The starting design is a nanobody modelled against a GIY-YIG nuclease family protein from Planctomycetota, which it meets with all three CDR loops and part of its framework. Structures and binding outcomes here are all computer predictions, not measurements. Numbering runs sequentially along each chain, without an antibody scheme.

Target: MENSGIYFITCECFGAKFVKVGRSTDVASRRRELQCGCPFELVIEYVQPVDEEEAIMQERRYRAKLRSLLQRIQQADAWQLSASENLMPRWFPFVGEIEAHVLELKNEESPESSVATDQQAMLF

Starting nanobody: QVQLQESGGGLVQAGGSLRLSCAASGNISNINANGWYRQAPGKEREFVAGIVAGLTNYADSVKGRFTISRDNAKNTVYLQMNSLKPEDTAVYYCAAATSDMTNLYWGQGTQVTVSS

Modelled complex:
């Protein structure tokens, strides 16, 4: 897995999985920083390698995309996200279209790994 | 600082029902994630049920029998336990987390005993 670029880090909180998008030139070190302040195990789900200059724009694009997908999930009445948006800054629920989008990015980088894992098959 | 207080535990016969409550007090404005765990003697604490921003999750061993819910007006989380089995005997702990995922709080626990 790449260690520099746009990262997608997940955690599991009371059975629900969330994803955070960010950028770093040392994603392993960034995960450790985040882990120090988080009682839930953080997992690096995916790292997209991009130049530092491009990373700023790409991070904004991904964050905006996840916000738009979040609105679609909220409109489906399957999930109440007001508390997540108000109280979970930059953590997005790793379900539905948000989960699918992140997994799609992973598969684009590794077409031969398109076979679903047990983890992916068991997520909400 | 957040305090969690469980109630509703007790002794019940197999097949019976109990409803646990977990009332939250203190600086609770940032609490939007709640869960129930249980610990039987000699075992590690295990996940039972969670409710995070309205999304519910259950351990396989309790699916279809237990229901977690939250009353935001009362700042109280419930665990409805139906079709209880002796294997459900444990101390049940409620848990709460801040939405920024930086704090995790635990209650003191309530004993649930299911007799055969």
């Amino acid at each position: 897995m790449e260690n520099s670029g746009i990262y997608f880090i997940t955690c599991e909180c009371f059975g629900a999985k969330f994803v955070k998008v960010g950028r770093s030139t040392d994603v392993a070190s960034r995960r450790r920083e985040l882990q120090c302040g988080c009682p839930f195990e953080l997992v690096i789900e995916y790292v997209q390698p991009v130049d530092e200059e491009e990373a700023i724009m790409q991070e904004r694009r991904y964050r905006a995309k996840l916000r738009s997908l979040l609105q679609r999930i909220q409109q489906a009445d399957a999930w109440q996200l007001s508390a997540s948006e108000n109280l979970m800054p930059r953590w997005f629920p790793f379900v539905g279209e948000i989960e699918a989008h992140v997994l799609e990015l992973k598969n684009e980088e590794s077409p031969e790994s398109s076979v679903a894992t047990d983890q992916q098959a068991m997520l909400f | 600082q957040v305090q969690l207080q469980e109630s509703g535990g007790g002794l019940v016969q197999a097949g019976g029902s109990l409803r646990l409550s977990c009332a939250a007090s203190g600086n609770i404005s940032n609490i939007n994630a709640n869960g129930w765990y249980r610990q039987a003697p000699g075992k590690e604490r295990e996940f039972v049920a969670g409710i995070v921003a309205g999304l519910t999750n259950y351990a396989d061993s309790v699916k279809g029998r237990f229901t977690i819910s939250r009353d935001n007006a009362k700042n109280t989380v419930y665990l409805q336990m139906n079709s209880l089995k002796p294997e459900d005997t444990a101390v049940y702990y409620c848990a709460a987390a801040t939405s920024d995922m930086t704090n995790l709080y635990w209650g003191q626990g309530t004993q649930v005993t299911v007799s055969s």

The target's loop residue Phe14 sits among the binder's Ala33, Tyr37, Phe47, Val52, Ala95, Ala97 and Leu104. The binder's Ala53 and Leu55 rest on target Trp79, while its Met101 reaches a hydrophobic patch formed by target Cys11, Cys13, Phe18, Phe40, Met88 and Trp91. Each variant alters the binder and is compared with the reference, the best design so far.

## Variant 1

A53I+L55I+M101F+T102E is predicted to bind more tightly than the start. In CDR3, Phe101 covers nearly the same patch as methionine did, and its rigid ring plausibly suits the aromatic neighbours. Glu102 settles against target Gly37. Both changed CDR2 residues leave target Trp79: Ile53 now meets target Phe18 and Leu81, while Ile55 makes only glancing contact. The binder's Asn57 also gains a hydrogen bond to the backbone of target Gly15. Credit cannot be divided among the changes, and all enter the reference.

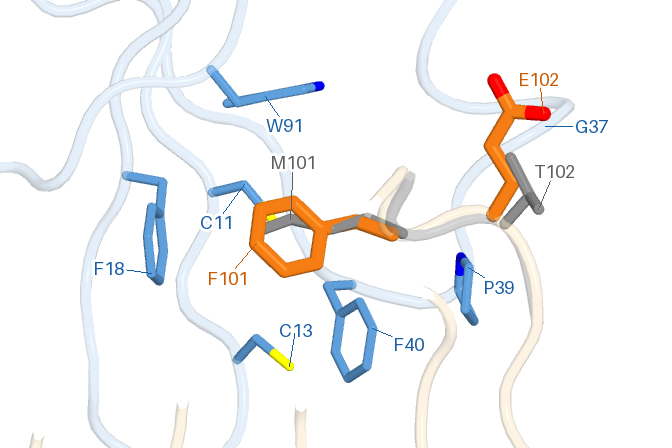
M101F+T102E near target Cys11, Cys13, Phe18, Gly37, Phe40 and Trp91, with old side chains gray, new ones orange and target residues blue. The close-ups each come from a single predicted structure, whose polar contacts are dashed; the description keeps to bonds found in a majority of the models.

## Variant 2

I31V+N34Y+T98G is predicted to bind more weakly. Binder positions 31 and 98 have no lasting target contact before or after, and Tyr34 only grazes target Phe14, as asparagine did. The binder's Asn32 gains contact with target Leu87, so the contacts do not explain the decline. The reference stays.

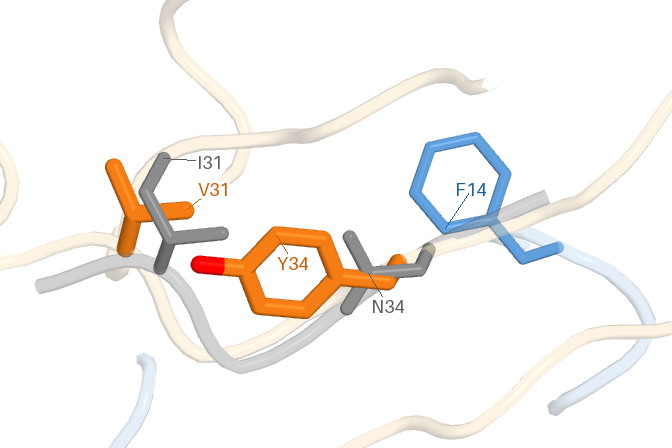
N34Y+I31V with target Phe14.

## Variant 3

For A96S+S99T+F101Y+N103R, the prediction is much weaker binding, with no reliable placement on the target. Tyrosine at binder position 101 would bring a hydroxyl into the hydrophobic patch, and Arg103 adds bulk and charge near target Pro39. Either could be costly, though neither is tested alone.

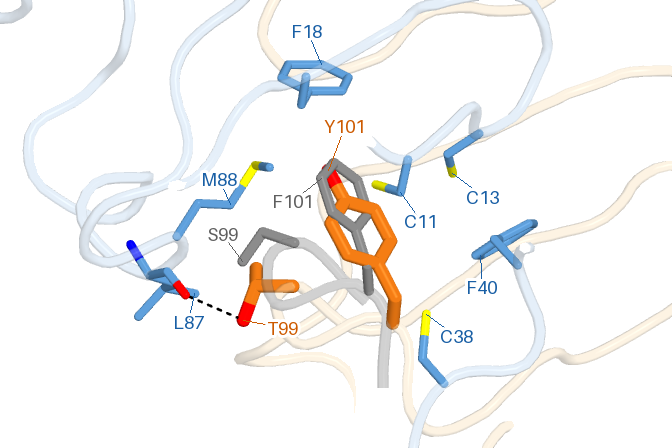
F101Y+S99T near target Cys11, Cys13, Phe18, Phe40 and Leu87.

## Variant 4

G35Q+I55V+A95D+F101V is predicted to bind far more weakly, and its docking is uncertain. The binder's Gly35 and Ala95 lie beside target Phe14, where a larger polar group or a buried charge probably fits poorly. Val101 may also be too short to fill the space that phenylalanine occupies.

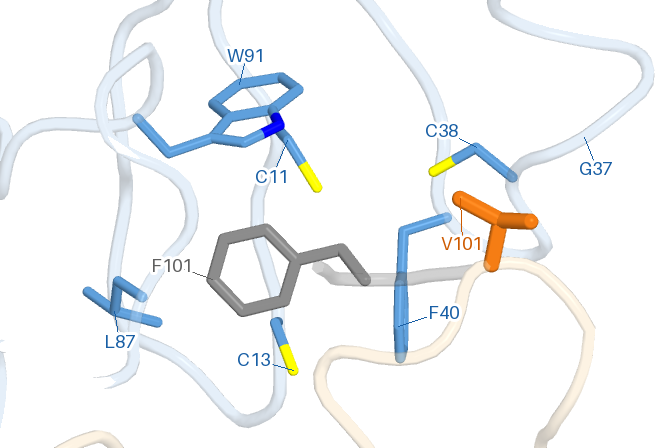
F101V laid onto the earlier design's pose, near target Cys11, Cys13, Phe40 and Trp91.

## Variant 5

With G54S+A97V+F101W+L104H, predicted binding is again much weaker, and no dependable complex emerges. In the reference, the binder's Ala97 and Leu104 both lie against target Phe14 and Phe40. Valine may crowd this junction, histidine makes it more polar, and tryptophan could overfill the patch next door.

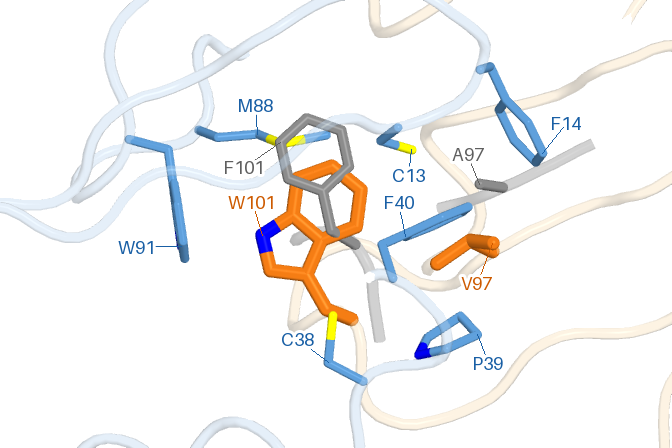
F101W+A97V near target Cys13, Phe14, Phe40 and Trp91.

## Variant 6

I53P+N57G+S99R+F101L is predicted to bind much more weakly. The binder's Pro53 gives up target Phe18 and Leu81, and Gly57 has no side chain to hydrogen-bond with target Gly15. Leu101 reaches target Met88 but loses Cys11, Phe18 and Trp91. A new hydrogen bond from binder Arg99 to the backbone of target Asn86 apparently cannot offset these losses.

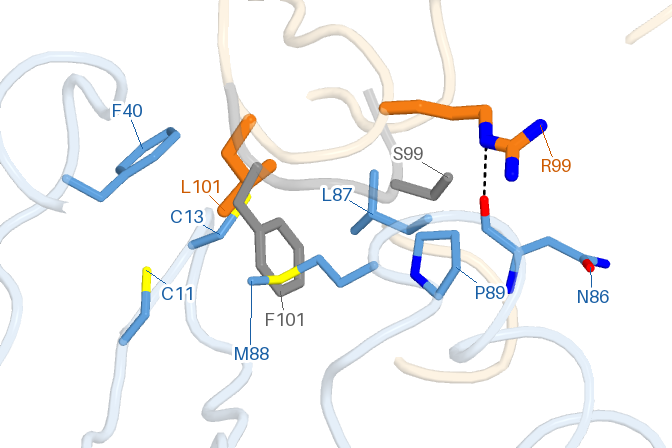
F101L+S99R near target Cys13, Phe40, Asn86, Leu87 and Met88.

## Variant 7

I31V+N32L+N34Y is predicted to bind more tightly. The binder's Asn32 had no stable partner, whereas Leu32 lies against Leu87 on a target helix, a natural hydrophobic pairing. Val31 and Tyr34 touch the target only lightly, and binder Asp100 gains a backbone-to-backbone hydrogen bond with that same Leu87. Variant 2 shared I31V+N34Y, which points to Leu32 as the useful change, although that variant also carried T98G. This design becomes the reference.

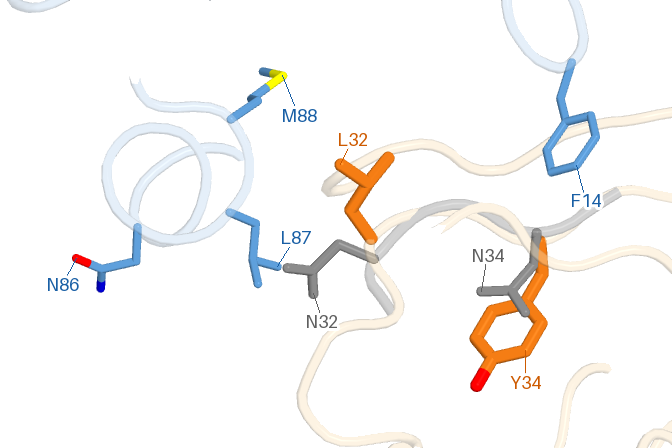
N32L+N34Y with target Phe14, Asn86, Leu87 and Met88.

## Variant 8

Far weaker binding is predicted for L32S+Y34L+A95R+D100Y, which has no trustworthy pose. Ser32 removes the hydrophobic side chain facing target Leu87, and Tyr100 cannot form the salt bridge that aspartate makes with target Arg90. Arg95 also puts a long, charged group where alanine met target Phe14. Any of these might contribute.

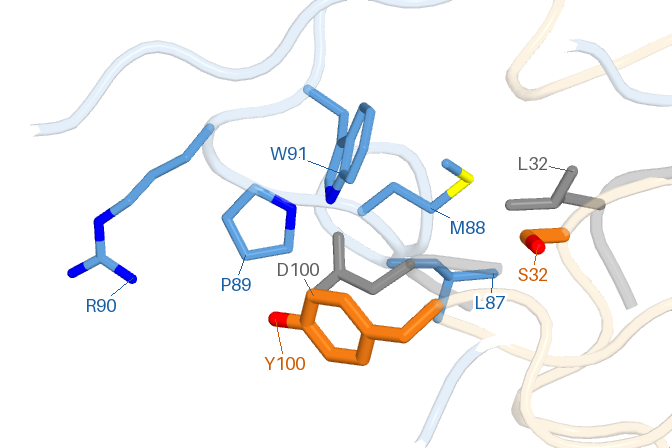
D100Y+L32S near target Leu87, Pro89, Arg90 and Trp91.

## Variant 9

A33F+G54T+N57Y+L104Y is predicted to bind much more weakly and cannot be placed with confidence. Aromatic rings replace the binder's Ala33 and Leu104, which flank target Phe14, and its Asn57, which lies on target Gly15 and Ala16. The space around this target loop may be too narrow for them.

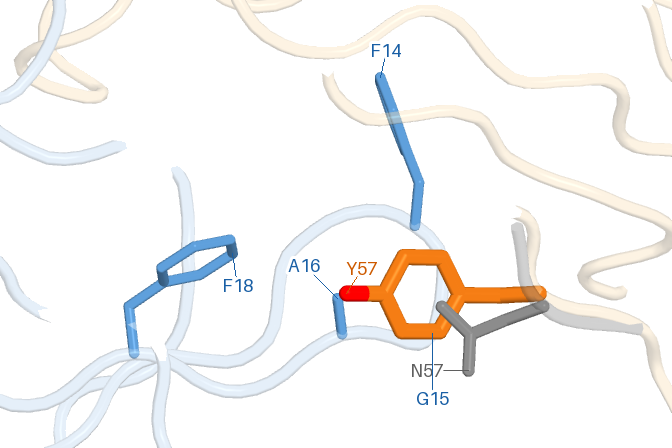
N57Y laid onto the earlier design's pose, near target Phe14, Gly15, Ala16 and Phe18.

## Variant 10

N30V+G35F+G50A also gives much weaker predicted binding and no convincing pose. The binder's Asn30 only brushes target Leu87, and its Gly35 and Gly50 only brush target Phe14. Light contact need not mean spare room: these glycines may provide the hollow that the target's ring enters.

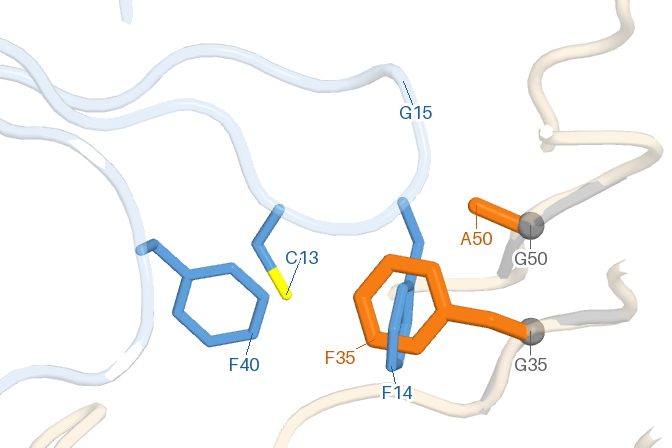
G35F+G50A laid onto the earlier design's pose, near target Cys13, Phe14, Gly15 and Phe40.

## Variant 11

I53F+N57S+S99N+N103S is predicted to bind far more weakly. The binder's Ile53 lay on target Leu81, Ser84 and Met88, but Phe53 meets Ile73 and Pro93 instead. Ser57 hydrogen-bonds to target Gly15, while Asn99 and Ser103 offer little contact. Elsewhere, binder Leu32 and Asp100 lose their hold on target Leu87, and binder Val52 leaves target Phe14. The larger ring may be pulling the binder out of register.

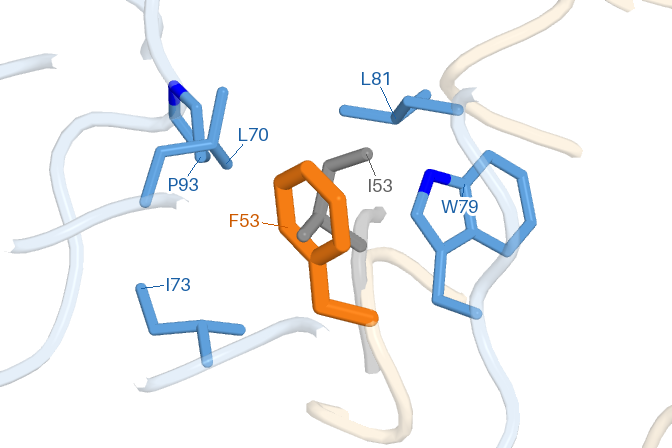
I53F, with the old binder laid onto the new pose, near target Ile73, Trp79, Leu81 and Pro93.

## Variant 12

N30T+I55N+F101L+L104D is predicted to bind more weakly. The binder's Leu101 loses target Cys13 and Met88, and Asp104 keeps target Phe40 but loses Phe14 and Pro39, as might be expected of a charge facing nonpolar rings. The binder shifts: its Asn55 meets target Val95, its Ser29 bonds to the backbone of target Ser82, and its Leu32 trades target Leu87 for Phe18. The new contacts seem not to compensate.

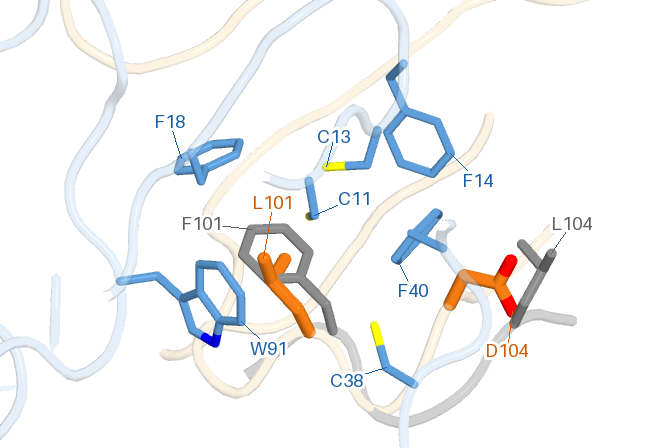
F101L+L104D near target Cys11, Cys13, Phe14, Phe18, Phe40 and Trp91.

## Variant 13

With A96I+S99I+D100E, binding is predicted to be much weaker. The binder's Ile99 packs against target Leu87, and Glu100 forms salt bridges with target Lys20 and Arg90. However, aspartate's backbone hydrogen bond to target Leu87 and its contacts with Pro89 and Trp91 disappear. As the binder moves, its Leu32 leaves target Leu87 and its Val52 leaves target Cys13 and Ala16. Extra salt bridges apparently do not replace that fit.

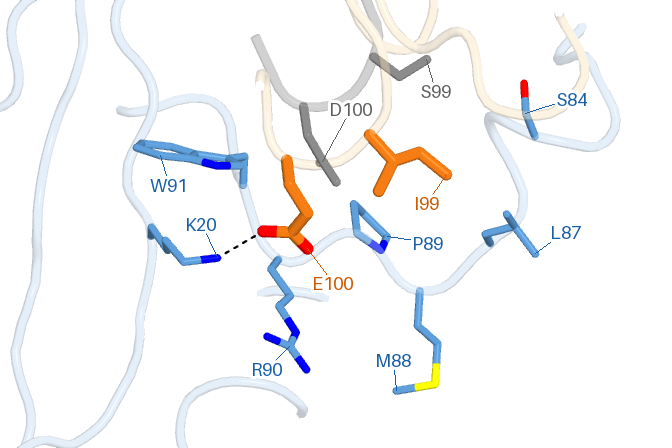
D100E+S99I near target Lys20, Leu87, Pro89, Arg90 and Trp91.

## Variant 14

G54H+N57L+A95Q+F101V is predicted to bind far more weakly, with its position unresolved. As in variant 4, a larger polar residue replaces binder Ala95 beside target Phe14 while position 101 shrinks to valine, so the two effects remain entangled. Leu57 also lacks a polar group to offer the target's backbone.

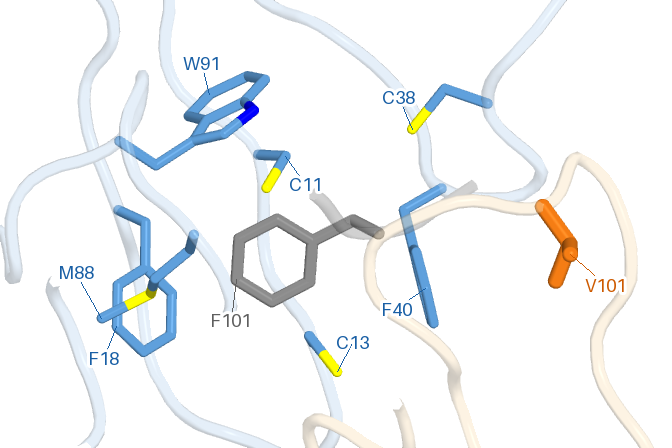
F101V laid onto the earlier design's pose, near target Cys11, Cys13, Phe18, Phe40, Met88 and Trp91.

## Variant 15

Tighter binding is predicted for S29D+A33G+T98G+N103S. The binder's Gly33 touches target Phe14 less than alanine did, Gly98 remains without a partner, and Asp29 and Ser103 stay at the fringe. The clear gain is indirect, with binder Ile55 now resting on target Phe18. Smaller residues may let the loops settle, but the contacts say little about why. T98G and N103S each appeared in a variant with weaker predicted binding, a reminder that a group's outcome does not judge each member. All these changes join the reference.

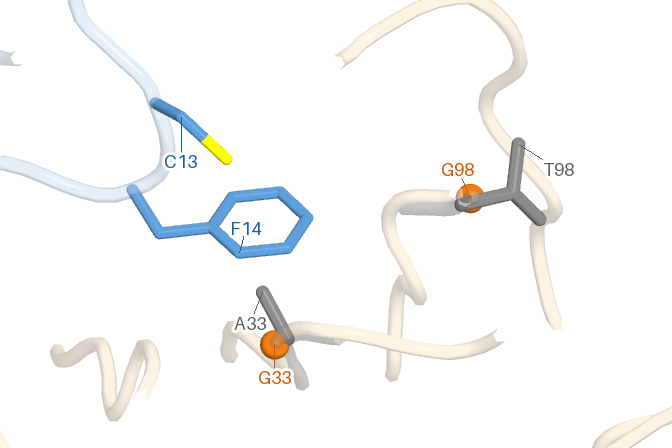
A33G+T98G with target Cys13 and Phe14.

## Variant 16

D29N+L32M+G35Y+G54L is predicted to bind much more weakly and lacks a credible pose. Met32 is still hydrophobic enough to face target Leu87, whereas Tyr35 and Leu54 add bulk where glycines skimmed target Phe14 and Gln80. Every replacement tried for binder Gly35 accompanies an uncertain pose, which suggests crowding, although none comes alone.

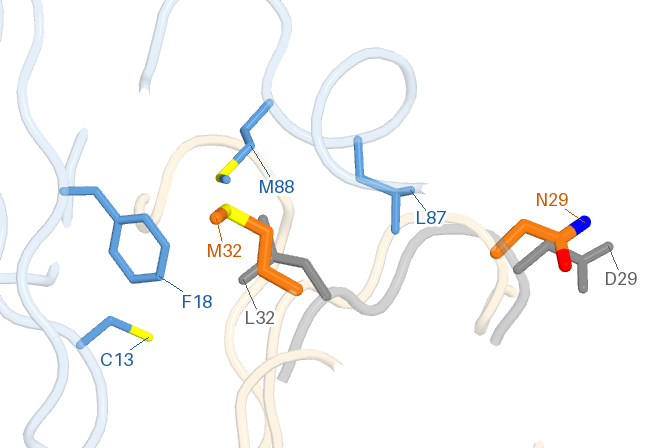
L32M+D29N laid onto the earlier design's pose, near target Cys13, Phe18, Leu87 and Met88.

## What the predictions favor

The best design is variant 15, which also carries the changes of variants 1 and 7. It has a confidently modelled interface and is predicted to bind far more tightly than the start.

Final nanobody: QVQLQESGGGLVQAGGSLRLSCAASGNIDNVLGYGWYRQAPGKEREFVAGIVIGITNYADSVKGRFTISRDNAKNTVYLQMNSLKPEDTAVYYCAAAGSDFESLYWGQGTQVTVSS

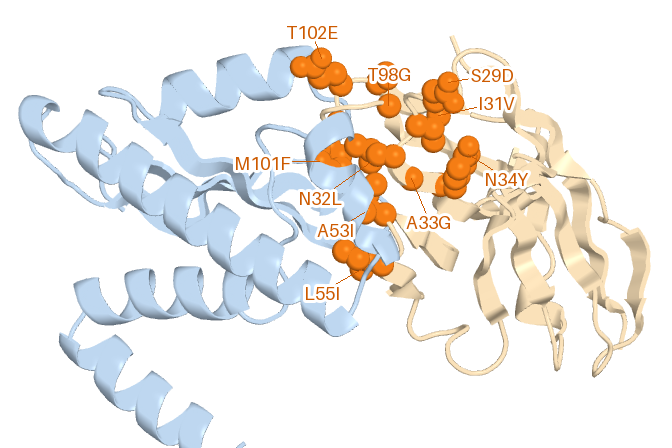
The final complex, with the target pale blue, the binder pale orange and side chains that differ from the start as orange spheres.

The predictions favor a close-fitting hydrophobic cradle for target Phe14. The binder's Tyr37, Phe47, Val52 and Leu104 supply the walls, while glycine or alanine at 33, 35, 50, 95 and 97 appears to leave room for the ring. Phenylalanine at binder position 101 is favored for the patch around target Cys11, Cys13, Phe18, Phe40, Met88 and Trp91, although it is never compared in isolation.

Around this core, the favored binder side chains are aliphatic: Leu32 against target Leu87, Ile53 against target Leu81 and Ile55 against target Phe18. Short polar residues complete the fit, with binder Asn57 bonding to the backbone of target Gly15 and binder Asp100 pairing its backbone with that of target Leu87. The predictions argue against bulk or charge beside target Phe14, against replacing binder Phe101, and against gaining peripheral polar contacts at the expense of hydrophobic packing.